Mutating a minibinder against Arabidopsis response regulator 24

The starting design is a 65-residue minibinder that lays its second and third helices against two-component response regulator 24 from Arabidopsis thaliana.

Target sequence: MTRDQVAEELPNLAESKLTALVVDDSFVNQTIHQKLLNRLGIKNDVVTNGKEAVDVYCSGGNYDLILMDMDMPIMNGIQATKRLREMGIESKIAGVTTRANEGEKKEFMEAGLNDFQEKPLTISKLLSILHKLNFYVQT

Starting binder: MIVERLREFGLTESRIEQFQNMLQFFHEENEYSEETINIFWKFFKSYMSKEEFIELIELYKEENQ

Co-folded model of the target and the binder:
Amino acid sequence: MTRDQVAEELPNLAESKLTALVVDDSFVNQTIHQKLLNRLGIKNDVVTNGKEAVDVYCSGGNYDLILMDMDMPIMNGIQATKRLREMGIESKIAGVTTRANEGEKKEFMEAGLNDFQEKPLTISKLLSILHKLNFYVQT
Amino acid sequence: MIVERLREFGLTESRIEQFQNMLQFFHEENEYSEETINIFWKFFKSYMSKEEFIELIELYKEENQ
């Protein structure tokens, strides 16, 4: 199987000027997410918990896409998503988390997610998010 | 085999999960550059040497051919 062949035909979204916020308490996962976003030309920043994500928006920050982990210290992804939606934030939020049972997935979606993917994030999962949320159009 | 080795290095289950995600990322995305390996090794350098880190990456590659 030649999975590597699919990866060589990636879109470049730099001219779209899309921005993403990575919200994850793991340096490993932060790095994975940023490398994938960078590969697509998507400008991105990292914060380490849900409270930092909320604080960025309180300070006037804004992003087209938020990649939101579920389990984080201080403020988890469910809490952060609820807070952002209560604040009227319309950014697209995709949950990216380790193994979640159906109840956890349902709770996270009900908090205001637009999409959900399980870790590890991959280029094809990221493209799926972008396509489903209308950021990615065929060229 | 890799999980047992990671426990022997002293990683918690959470850190093992992160390591496995990293290995799958390397494999799925073909991301094996020295620069990338160095970046990720630094997250685990308190547990193992760079040589041990690379050995685990090679072992994963062999198991997932």

Binder F25, F40, F43 and F44 cover a helical stretch of the target from F27 to L36. Binder N21, Q24 and E28 follow the target loop carrying P120 and T122, while binder E29 and E31 pair with target R39. All structures here are predicted, and every outcome comes from scoring their interfaces rather than from measurement. Each variant is compared with the reference, the best design so far.

1. Q: Binder N21 rests on target P120, and binder E28 on target T122. What do N21D and E28K do?

A: Predicted binding is about unchanged. The lysine still meets T122 and the aspartate only grazes the target, suggesting that both sites tolerate a change of charge.

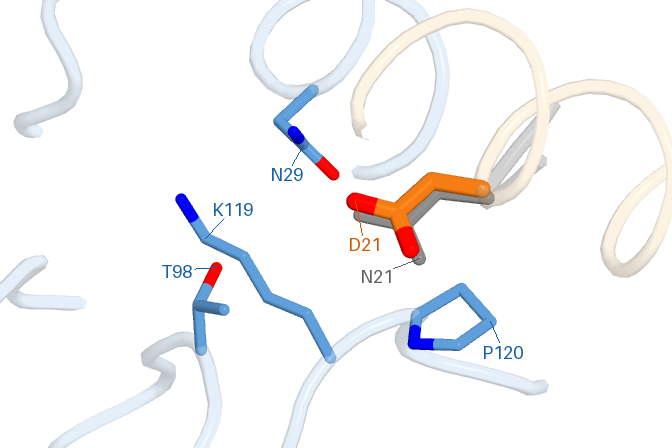
N21D near target N29, K119 and P120, with the old side chain gray, the new one orange and target residues blue. Each close-up shows one of several predicted models, with close polar atoms joined by dashes; the text follows the consensus of the predictions, so the two can differ.

2. Q: Binder Q18 hydrogen-bonds to target S26, and binder loop residue E31 pairs with target R39. How do Q18V and E31Y fare?

A: The variant scores level with the reference. Valine touches target V28 without bonding to S26. Tyrosine hydrogen-bonds to R39 and reaches target R3, D4 and K35, perhaps offsetting the losses.

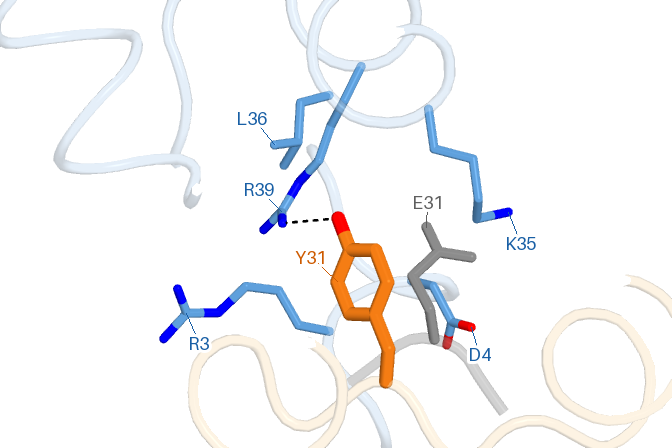
E31Y with target R3, D4, K35 and R39.

3. Q: Binder F25 lies against target I32, L36 and K35, while binder E31 and T36 engage target R39 and K35, respectively. What about F25Y, E31D and T36S?

A: They are predicted to improve binding slightly and are carried forward. Tyrosine preserves the ring's contacts, the shorter acid pairs with K35, and serine only brushes that lysine. No mutation can be credited alone.

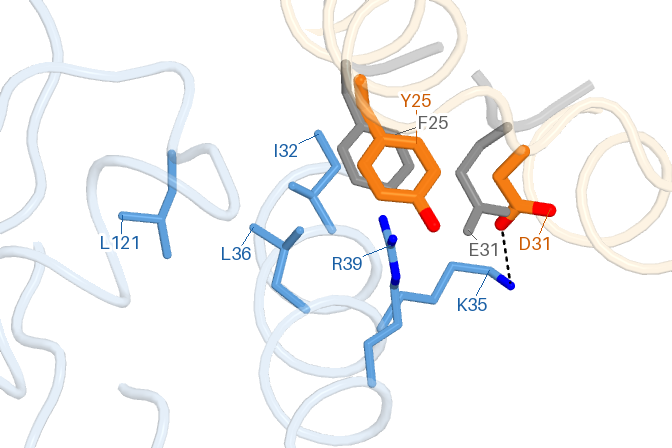
F25Y and E31D with target I32, K35, L36 and R39.

4. Q: Binder Y25 covers target I32, K35 and L36, and binder S36 skims that lysine. What follows from Y25R and S36E?

A: The pair is expected to reduce affinity greatly. Glutamate forms salt bridges with target R3 and K35, but arginine keeps only I32 and approaches the positive target R39. Lost aromatic packing and repulsion are plausible causes.

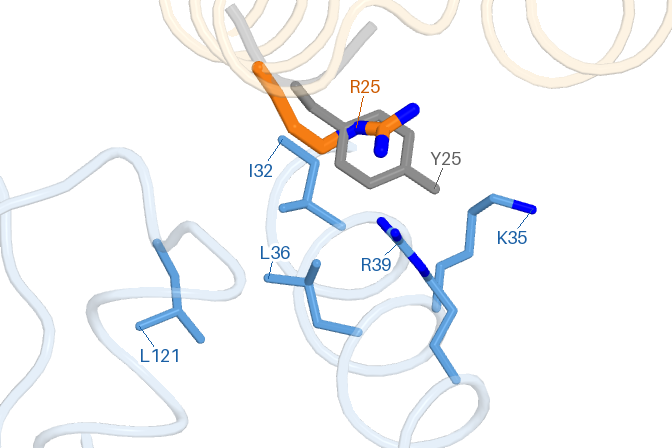
Y25R with target I32, K35, L36 and R39.

5. Q: Binder N21 and Q24 meet target P120, and binder F40 spans target V28, T31, I32 and K35. How do N21Y, Q24V and F40V compare?

A: They score far below the reference. Tyrosine gains hydrogen bonds to target H33 and the L121 backbone, and binder V24 retains P120. Binder V40 hardly reaches the target helix, so losing the large ring may outweigh the gains.

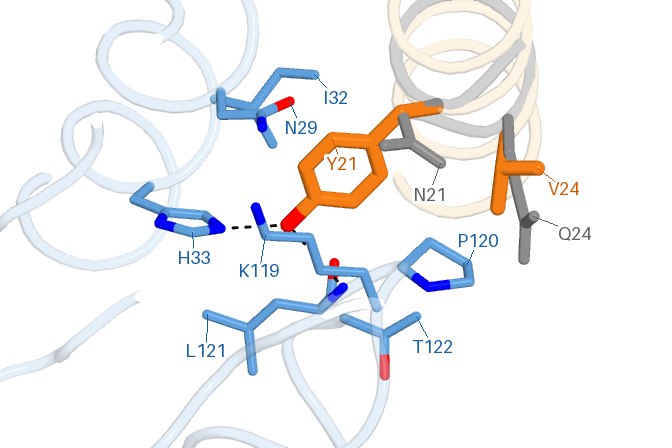
N21Y and Q24V with target H33, P120 and L121.

6. Q: Binder E29 bonds to target R39 and the I123 backbone, while binder F43 covers target F27, V28 and T31. What happens with E29M and F43D?

A: This variant is predicted to bind more tightly and becomes the reference. Methionine lies against target L36, R39 and I123, and binder E28 takes over the backbone bond. Aspartate keeps only F27, which binder I39 now also touches. A flexible nonpolar chain may suit the leucine and isoleucine surface.

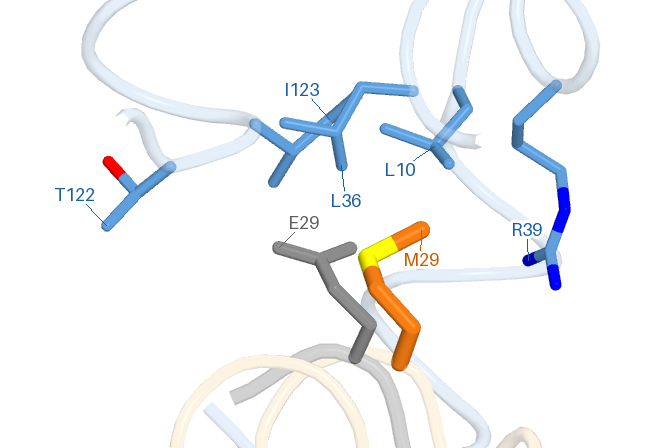
E29M with target L36, R39 and I123.

7. Q: Binder Q18 contacts target S26 and V28, and binder S36 grazes target K35. What do Q18Y and S36E bring?

A: They are predicted to impair binding severely. The binder cannot be placed reliably, so contacts offer no explanation. S36E also appears in variant 4, making it a suspect.

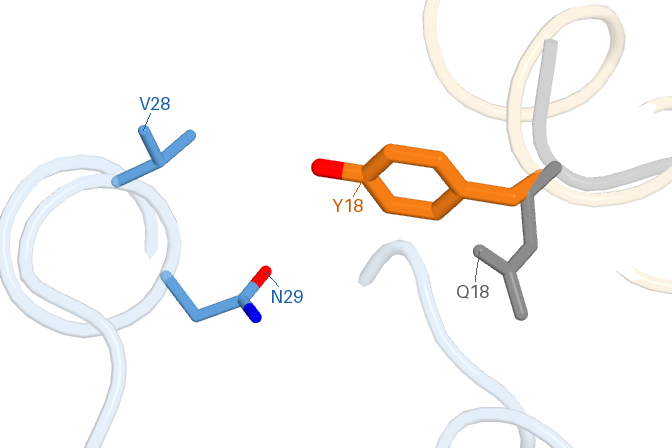
Q18Y near target V28 and N29, with the old binder overlaid on the new pose.

8. Q: Binder N21 touches target P120, binder E28 holds target T122 and I123, and binder S36 borders target K35. What about N21D, E28K and S36T?

A: Expected affinity hardly moves. Aspartate keeps P120 and lysine gives up I123. Threonine hydrogen-bonds to K35 as binder D31 loses its salt bridge there, possibly an even trade.

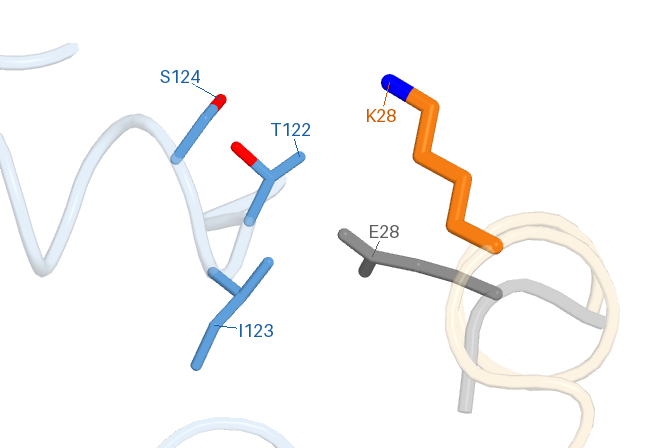
E28K with target T122, I123 and S124.

9. Q: Binder E17 lightly touches target T98, and binder Y25 sits on target I32, K35 and L36. How do E17T and Y25D fare?

A: The variant is far inferior by the score, and its placement is uncertain. A short acid is probably a poor substitute for a ring on this largely nonpolar patch, though E17T may contribute.

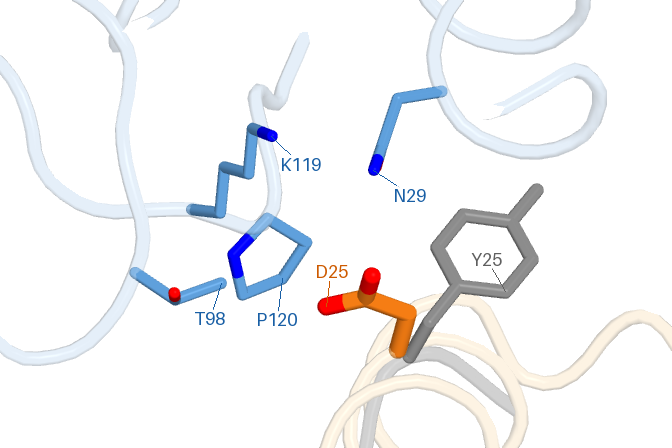
Y25D with target N29, T98, K119 and P120, the old binder overlaid on the new pose.

10. Q: Binder E28 holds target T122 and I123, while binder F40 nestles among target V28, T31, I32 and K35. What comes of E28S and F40Y?

A: The binder is predicted to bind much more weakly. Serine makes no lasting contact, while tyrosine keeps the ring's neighbors. Either the lost reach at 28 or an awkwardly buried hydroxyl at 40 could be responsible.

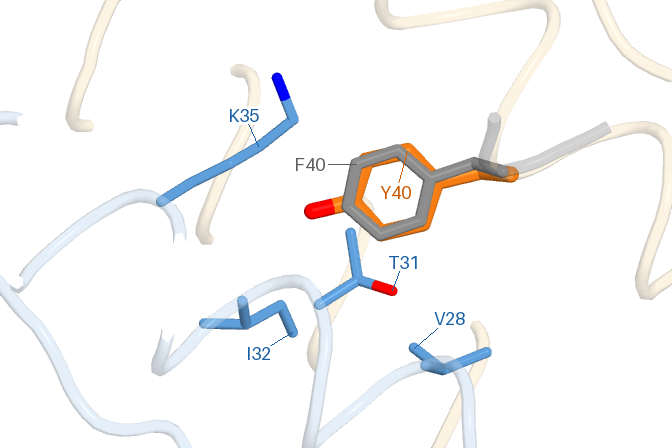
F40Y with target V28, T31, I32 and K35.

11. Q: With binder N21 on target P120 and binder E28 on target T122 and I123, what do N21D and E28K do to this reference?

A: The score is essentially the same. Aspartate stays on P120, and lysine touches target R3 and T122. The bond from binder E28 to the target backbone therefore seems dispensable.

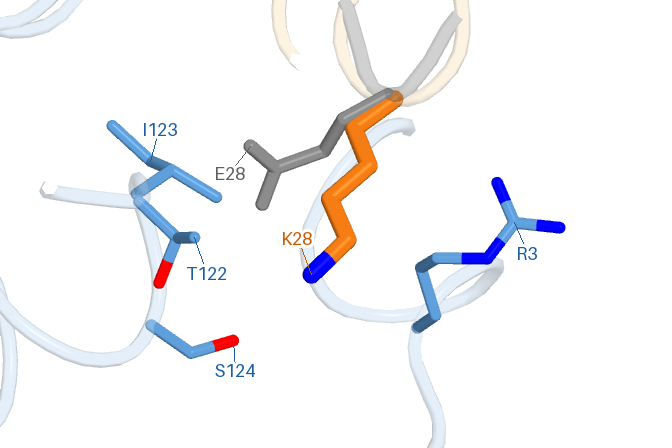
E28K with target R3, T122 and I123.

12. Q: Binder M29 lies on target L36, R39 and I123, and binder loop residue N30 brushes target D4. What about M29E and N30D?

A: They score slightly below the reference. Glutamate regains its bonds to R39 and the I123 backbone, which binder E28 relinquishes, and aspartate pairs with target R3. The added salt bridges apparently offer no advantage over methionine's packing.

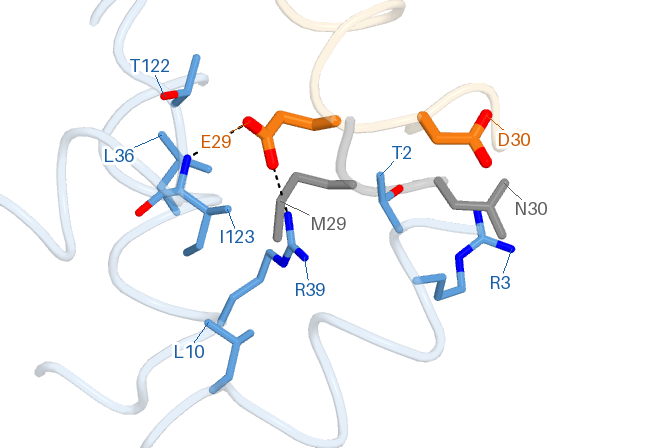
M29E and N30D with target R3, L36, R39 and I123.

13. Q: Binder Q18 bonds to target S26, while binder Y25 and M29 share target L36. How do Q18N, Y25N and M29Y compare?

A: They are expected to reduce affinity sharply, and no dependable arrangement emerges. The cause is unresolved, but the result fits the other variants that remove the ring at binder position 25.

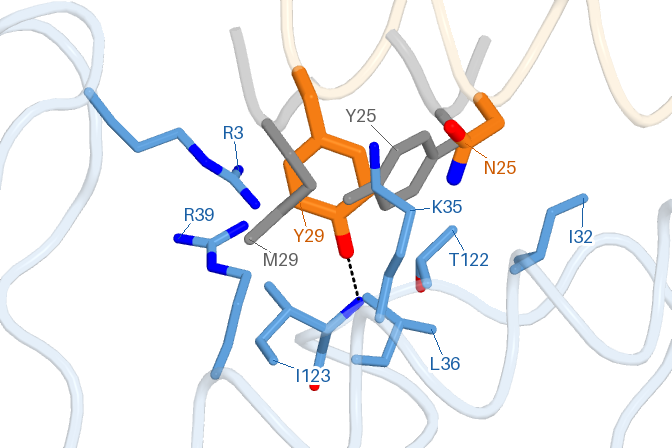
M29Y and Y25N with target I32, L36, R39 and I123.

14. Q: Binder Q18 bonds to target S26, and binder D31 pairs with target K35. What do Q18T and D31Q do?

A: The variant scores far below the reference. Both interactions vanish, although threonine still touches target V28. Variant 2 tolerates losing the S26 bond while keeping contacts at binder position 31, so losing both anchors may be the problem.

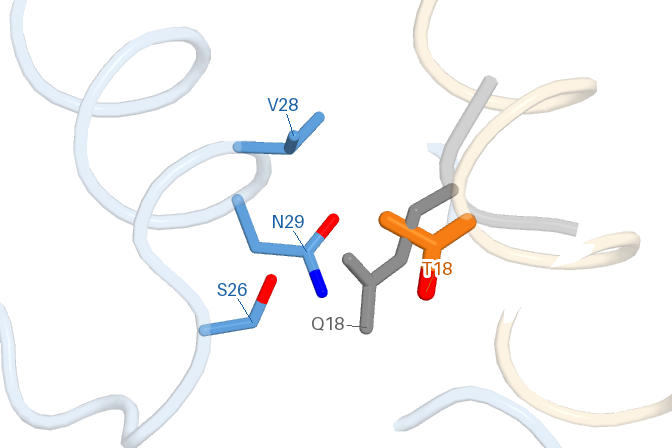
Q18T with target S26, V28 and N29.

15. Q: Binder N21 meets target P120, binder M29 covers target L36, R39 and I123, and binder N30 skims target D4. What follows from N21D, M29E and N30D?

A: Predicted binding stays about level. Binder D21 keeps P120, the glutamate pairs with R39, and binder D30 finds no stable partner. Comparison with variant 12 hints at a small benefit from N21D.

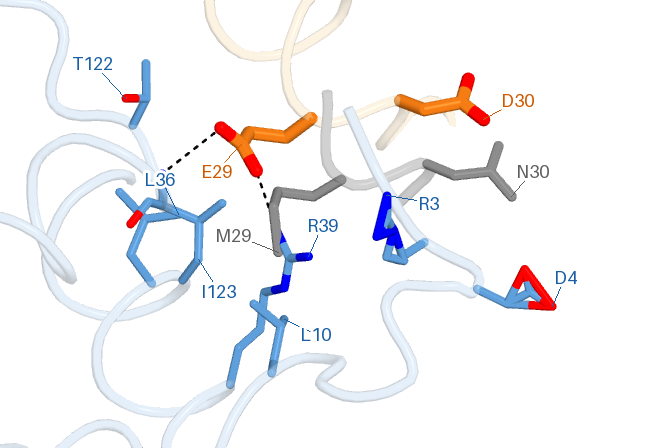
M29E and N30D with target R3, D4, R39 and I123.

16. Q: Binder Q18 contacts target S26 and V28, and binder N21 rests on target P120. What happens with Q18E and N21D?

A: The pair is expected to enhance affinity slightly and joins the reference. Both acids keep the old contacts, and binder S36 gains a hydrogen bond to target K35. A carboxylate may accept the S26 hydrogen bond better, and nearby target K119 may favor negative charge.

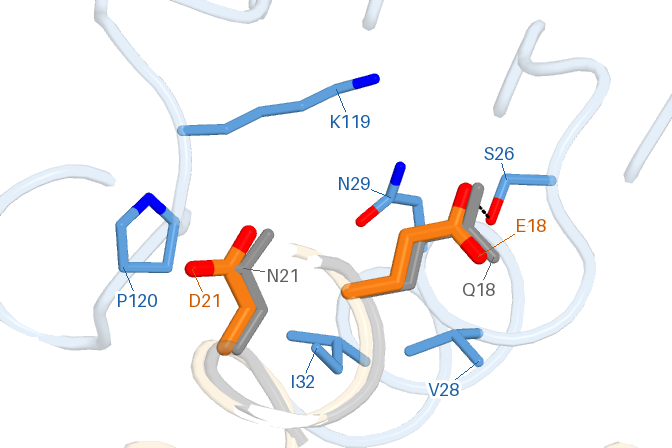
N21D and Q18E with target S26, V28, K119 and P120.

17. Q: Binder E28 holds target T122 and I123, and binder D43 touches target F27. How do E28K and D43Y fare?

A: The variant is inferior by the score. Lysine trades I123 for target D4 and Q5, and tyrosine adds target V28 and T31, while binder I39 loses F27. Earlier E28K variants are neutral, which points toward D43Y, though its extra contacts do not explain the drop.

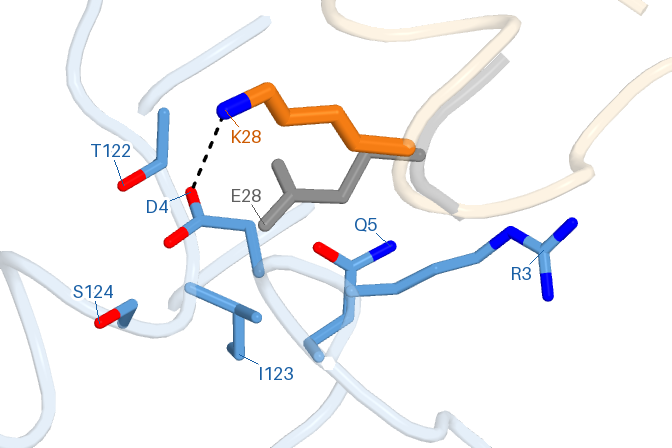
E28K with target D4, Q5, T122 and I123.

The best design is variant 16, carrying Q18E, N21D, F25Y, E29M, E31D, T36S and F43D. It scores far above the start, and its interface is predicted with confidence.

Final binder: MIVERLREFGLTESRIEEFQDMLQYFHEMNDYSEESINIFWKDFKSYMSKEEFIELIELYKEENQ

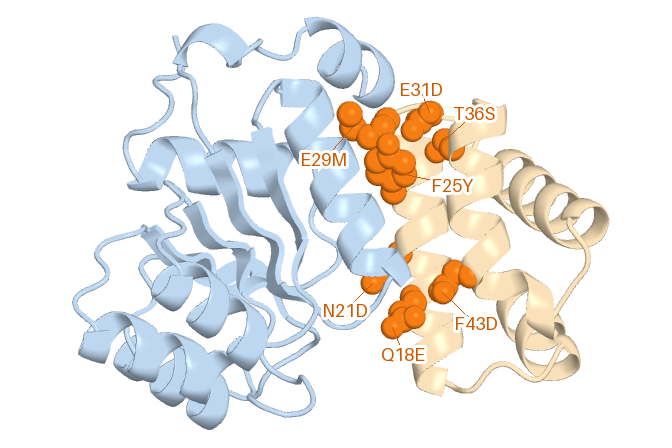
The final complex, with the target pale blue, the binder pale orange and side chains that differ from the start as orange spheres.

What does this target want? The predictions favor an aromatic core against the target helix, with tyrosine or phenylalanine at binder position 25 and phenylalanine at 40. Beside it, binder M29 suits target L36 and I123, and a long side chain at binder position 28 reaches target T122.

Around that core, they favor acids: binder E17 at target R99, binder E18 at target S26, binder D21 beside target P120 and binder D31 at target K35. Binder position 43 does not need a ring.

The predictions argue against removing the ring at binder position 25, shrinking or hydroxylating it at 40, placing glutamate at 36, or giving up the polar contacts at 18 and 31 together. Each warning rests on combined mutations, so the blame remains an inference.